A lone tryptophan sits on a strand of our target, the COMM domain of human COMM domain-containing protein 7, in a site built from strands and helices. Against that site we compare variants of an 88-residue minibinder. Every structure and binding effect here is inferred by computation, and none is measured.

Here is the target: QLIDMEWKFGVTSGSSELEKVGSIFLQLKLVVKKGNQTENVYIELTLPQFYSFLHEMERVRTSMECFC

And here is the starting binder: SARARLRNFERLVNQFRRNARIIDDFHAEAAEIAKQGDSPEAIRQRRAAVKRLLEQGGKGPLLEEFPPFSPESIELLYSIVREEAANK

Structure prediction before any mutation:
Amino acid sequence: QLIDMEWKFGVTSGSSELEKVGSIFLQLKLVVKKGNQTENVYIELTLPQFYSFLHEMERVRTSMECFC
Amino acid sequence: SARARLRNFERLVNQFRRNARIIDDFHAEAAEIAKQGDSPEAIRQRRAAVKRLLEQGGKGPLLEEFPPFSPESIELLYSIVREEAANK
């Protein structure tokens, strides 16, 4: 069971000092309960992965609504 | 209960969706700044926008050791979320 999420944005270094912002990424911590144990899962996401995951969360929420 | 699980998951989705808006707003701002070229003022504005982005996204401590990106980590992420739909 997914109990909670925490995150931070990060920025990778640009390829040069031309004041260009590097890629944005997300450091994600998931707090998951499995039986009697709680585990923390740490995953870094690129922006495309972040948007893909958000879309999946939306799909899952819709699925849960159909069964409530 | 299933209702309580749905409510908690909706809270998480709403929090996570806010990140998409923050990122979209940053990109829109950065695009407008880029139209000004590379003047010292444009550079200052871009750095300020990055600083605001980083401040808005931080809720927990930055971990010193995150595992390197791997397809297995992404699959684990998706499996965790999909299990919420499977639990009844």

Each variant is built on the best design so far, which I call the template. Edited residues are always the binder's, and the partners they touch are the target's.

We begin with alanine in place of Phe16, a first-helix residue lying against Met5, Phe50, Met57 and other nonpolar target residues, and tyrosine in place of Arg46, which meets Lys20 and Val21 from the second helix. As long as both are included, the binder is predicted to track the template closely, so the template stays. Ala16 touches only Trp7, and Tyr46 keeps Val21. The contacts don't explain why losing the ring costs so little.

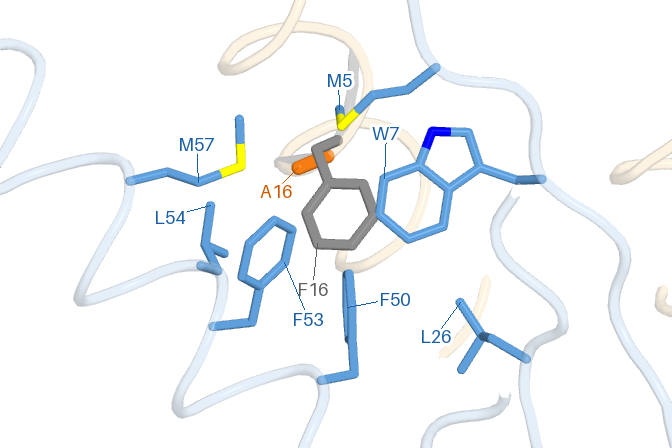
Alanine (orange) in place of binder Phe16 (gray), with target residues including Trp7, Phe50 and Met57 in blue. The close-ups each come from a single predicted structure, whose polar contacts are dashed; some don't hold up in repeat predictions, and the text doesn't count them.

Next comes isoleucine in place of Gly57, which grazes Trp7, Lys8 and Phe9 from the second helix, with serine in place of Phe66, a loop residue covering Gln27, Leu28 and Tyr42 through Glu44. With these edits, the modelled hold on the target is essentially unchanged, and neither is kept. Ile57 rests on Phe9, while Ser66 hydrogen-bonds to Gln27 and Glu44. These gains may offset the lost aromatic packing.

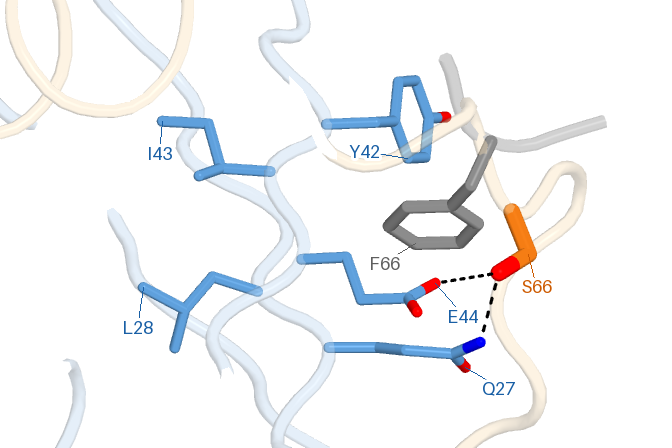
Serine in place of binder Phe66, near target Gln27, Tyr42 and Glu44.

Now take tyrosine in place of Gln15, which leans on Trp7, and histidine in place of Leu62, a loop residue touching Lys8 and Gln27. The prediction for this pair: likely a poorer binder than the template. Tyr15 stays on Trp7, and His62 keeps Lys8 while hydrogen-bonding to Gln27. The cost may lie nearby, where binder Asn19 leaves target Phe50 and binder Ile22 leaves target Phe9.

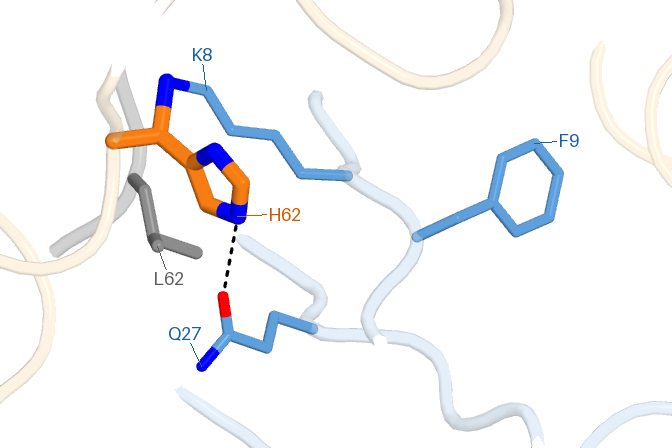
Histidine in place of binder Leu62, with target Lys8, Phe9 and Gln27.

In the same loop, we have glutamine in place of Lys59, whose backbone hydrogen-bonds to that of Trp7, and serine in place of Phe69, which contacts Gln49. Put simply, these edits are predicted to make the binder stick more tightly, and this becomes the template. Gln59 only brushes Trp7, and Ser69 lies against Glu44. A small polar residue may suit that strand, though either edit could be responsible.

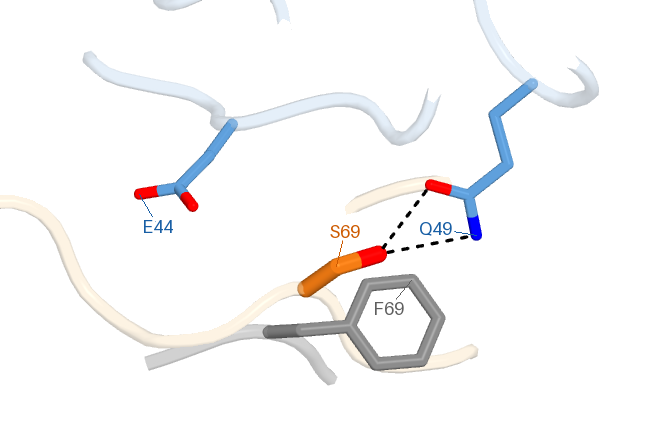
Serine in place of binder Phe69, with target Glu44 and Gln49.

Consider tryptophan in place of Leu12, which faces Leu2, Asp4 and Met5 from the first helix, and leucine in place of Gly57, which now shares a backbone hydrogen bond with Phe9. Computed binding by this variant surpasses that of the template, so both edits carry forward. Trp12 spans Leu2 through Met5 and reaches Trp7, while Leu57 settles on Phe9. Both plausibly bury more strand surface, outweighing the loss of hydrogen bonds to the target backbone.

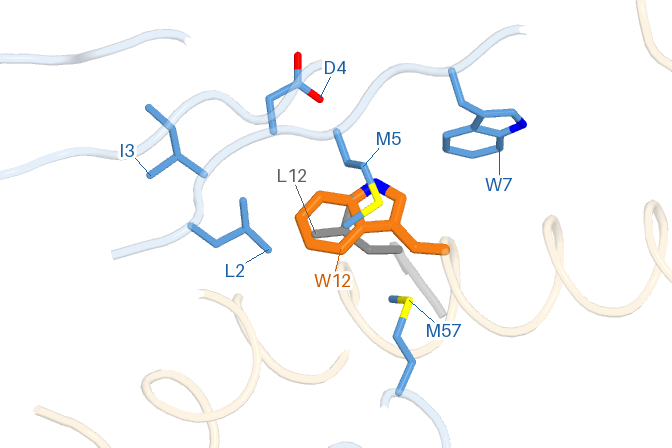
Tryptophan in place of binder Leu12, along target Leu2 through Met5 and Trp7.

Then we have leucine in place of Trp12, on that same stretch of strand, and alanine in place of Phe66, which covers Gln27, Leu28, Tyr42 and Ile43. As long as this pair is included, the binder is expected to underperform the template. Leu12 retains only Trp7, and Ala66 only Gln27. Thinner packing at either site could account for it.

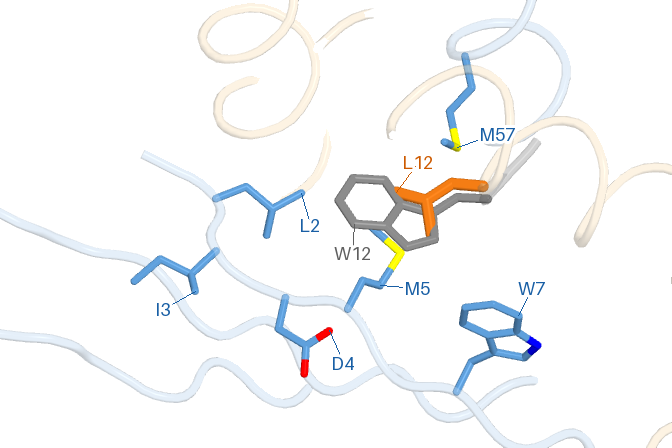
Leucine in place of binder Trp12, beside target Leu2, Met5 and Trp7.

Another variant pairs alanine in place of Phe66, over the same patch, with glycine in place of Leu57, the partner of target Phe9. With these edits, the predicted hold loosens. Both new residues scarcely reach the target, and binder Trp12 loses target Trp7. Since a small residue at position 66 is tolerated alongside isoleucine at 57, giving up both side chains may be the trouble.

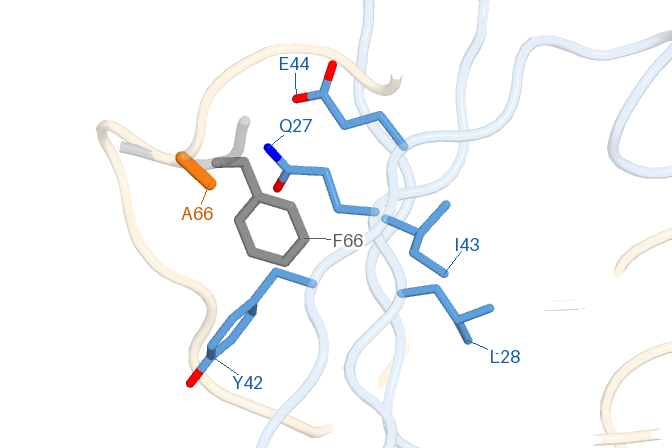
Alanine in place of binder Phe66, with target Gln27, Leu28, Tyr42 and Ile43.

We turn to isoleucine in place of Asn19, which touches Phe9 from the first helix, and valine in place of Leu54, which skims Phe9 and Val11 from the second. The computed verdict: likely on par with the template, which we keep. Ile19 reaches Trp7 as well as Phe9, while Val54 has no lasting contact. A small gain and a small loss may cancel.

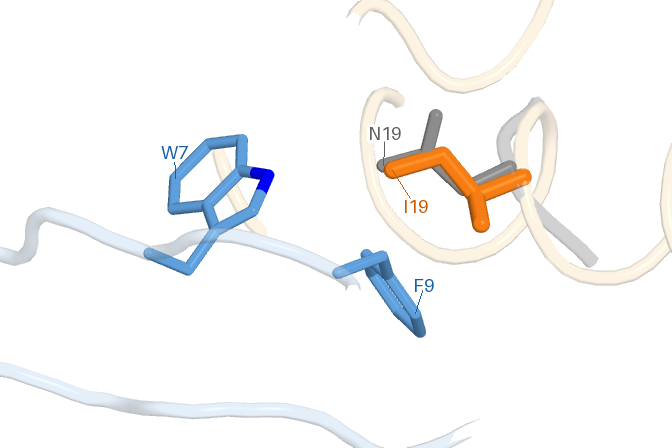
Isoleucine in place of binder Asn19, beside target Trp7 and Phe9.

Now it is glutamate in place of Asn19, again at target Phe9, with lysine in place of Gln59, which has no regular partner. Put simply, the binder is modelled to stick slightly less tightly. Glu19 still meets Phe9 and Lys59 grazes Trp7, but binder Trp12 slips off target Trp7. A charge may be mildly unwelcome beside these aromatic rings.

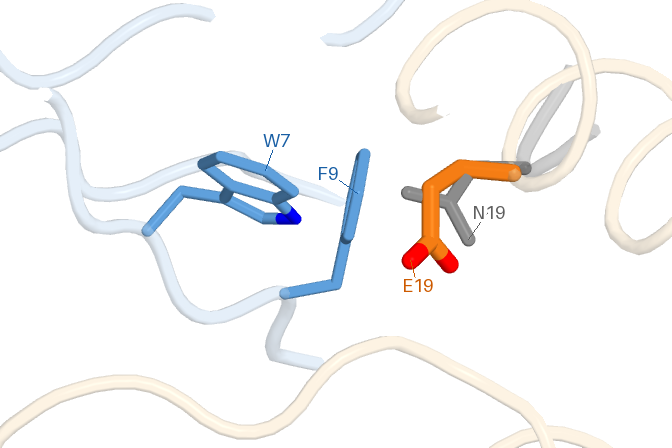
Glutamate in place of binder Asn19, with target Trp7 and Phe9.

On the target's helical side, take histidine in place of Arg17, which touches Leu54 and forms a salt bridge with Glu58, and lysine in place of Arg82, which bridges to Glu56 from the third helix. Predicted binding trails that of the template. His17 keeps Leu54 and hydrogen-bonds to Glu58, and Lys82 still touches Glu56, but neither salt bridge survives. Arginine's long reach and broad charged tip probably suit these glutamates better.

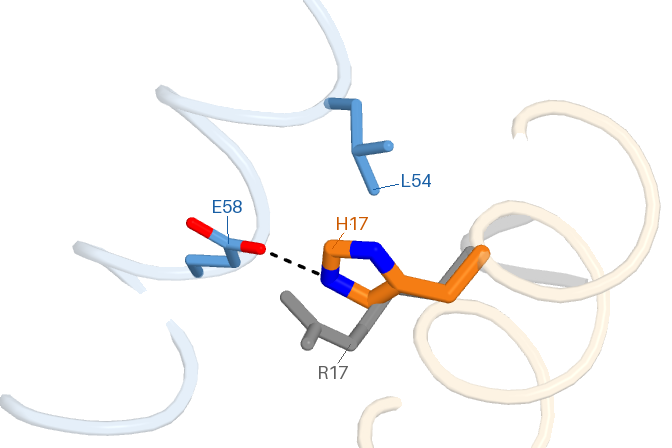
Histidine in place of binder Arg17, with target Leu54 and Glu58.

Back at the strands, we have lysine in place of Trp12, which lies along Leu2 through Met5 and Trp7, and serine in place of Phe66, on the patch around Tyr42. As long as both are present, the binder is predicted to fall short of the template. Lys12 forms a salt bridge with Asp4, hydrogen-bonds to the Met5 backbone and touches Trp7, while Ser66 makes only glancing contact. The polar links apparently cannot replace the combined aromatic surface.

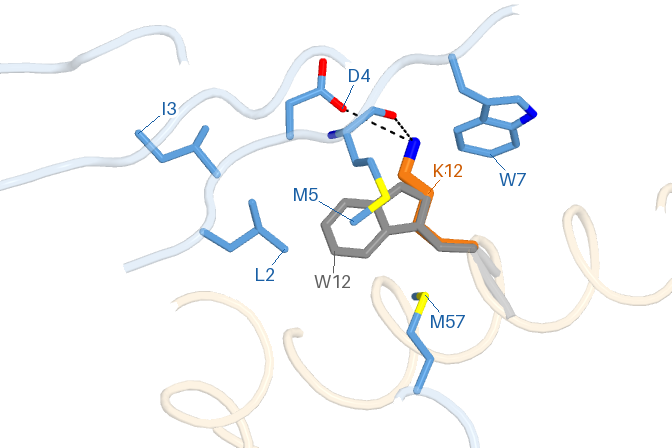
Lysine in place of binder Trp12, near target Asp4, Met5 and Trp7.

Next is asparagine in place of Val13, which sits against Met57 and Arg61, with tryptophan in place of Ala34, farther along the first helix and without a consistent partner. With these edits, the computed hold loosens. Asn13 hydrogen-bonds to Glu58 and the Met57 backbone, and Trp34 finds Ser16 through Leu18 and Val21. Yet binder Phe16, Tyr78 and Val81 lose target Met57, Phe53 and Val60 respectively, which suggests disturbed packing against the target helix.

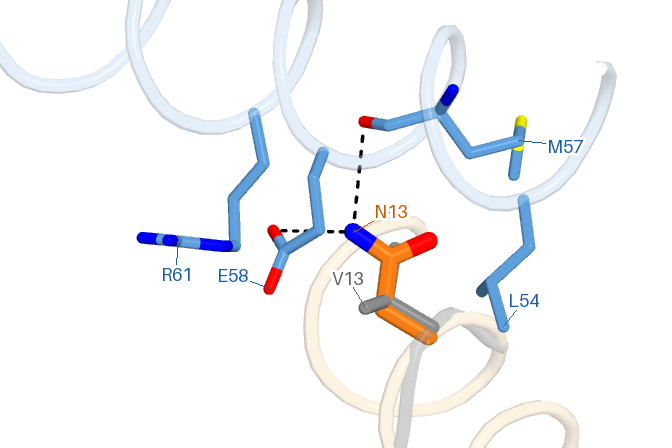
Asparagine in place of binder Val13, among target Met57, Glu58 and Arg61.

Consider serine in place of Glu10, which touches Arg61 but lies near the similarly charged Glu65, and glutamine in place of Lys88, at the chain's end with no settled contact. The prediction: likely a slightly better binder, and it becomes the template. Ser10 hardly meets Arg61, while Gln88 rests on Met64 and Phe67. Less repulsion, extra packing or both may contribute.

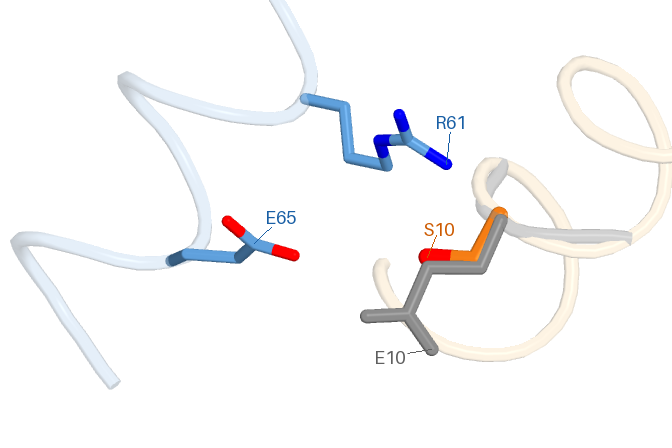
Serine in place of binder Glu10, with target Arg61 and Glu65.

Now take methionine in place of Trp12, on the strand from Leu2 to Trp7, and leucine in place of Phe16, which touches Met5, Trp7, Phe50, Leu54 and Met57. Put simply, this binder is expected to stick less tightly. Met12 gives up Ile3 and Trp7, and Leu16 keeps only Trp7 and Phe50. Shrinking both neighbors together probably leaves this surface poorly covered.

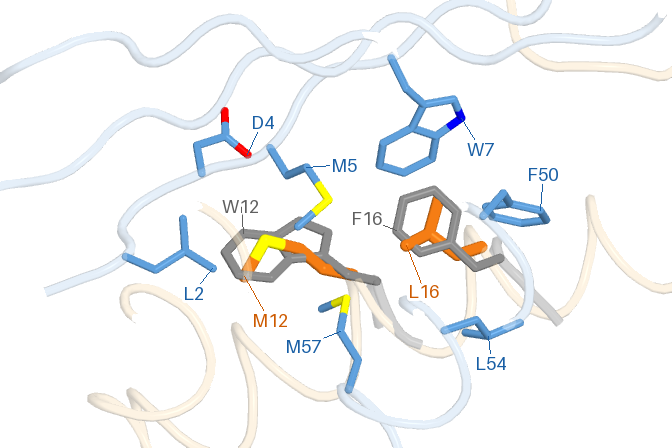
Methionine in place of binder Trp12 and leucine in place of binder Phe16, with target Met5, Trp7, Phe50 and Met57.

The best design overall carries Ser10, Trp12, Leu57, Gln59, Ser69 and Gln88, and its predicted binding is far better than the start's.

Here is its sequence: SARARLRNFSRWVNQFRRNARIIDDFHAEAAEIAKQGDSPEAIRQRRAAVKRLLEQLGQGPLLEEFPPSSPESIELLYSIVREEAANQ

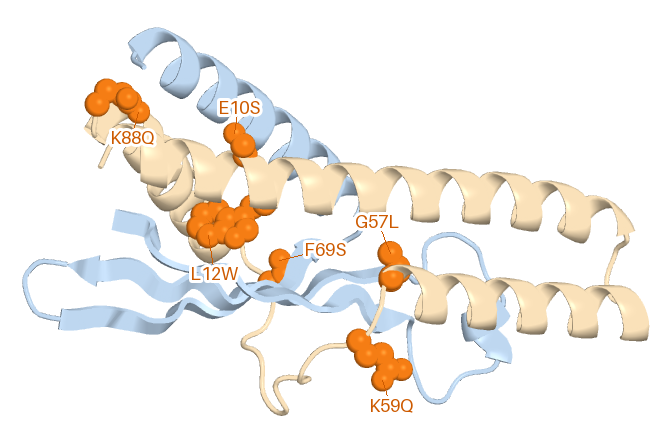
The whole final complex, with the target pale blue, the binder pale orange and side chains that differ from the start as orange spheres.

So what does this target want? The edits come in pairs, so individual credit is uncertain. Along the target's strands, the predictions favor a broad aromatic at binder position 12, reaching target Trp7, together with leucine at 57 against target Phe9. In the binder's loop they favor serine at 69 paired with glutamine at 59. Facing the target's helical side, they favor arginines at binder positions 17 and 82, nonpolar valine at 13 and, slightly, neutral residues at 10 and 88. Binder Phe9, Leu77, Tyr78, Ile80 and Val81 supply further hydrophobic packing, although no variant tests them. Binder Phe16 and Phe66 can each shrink in some pairings, but the predictions argue against trimming them along with Trp12, trimming Phe66 along with Leu57, or trading established packing and salt bridges for new hydrogen bonds.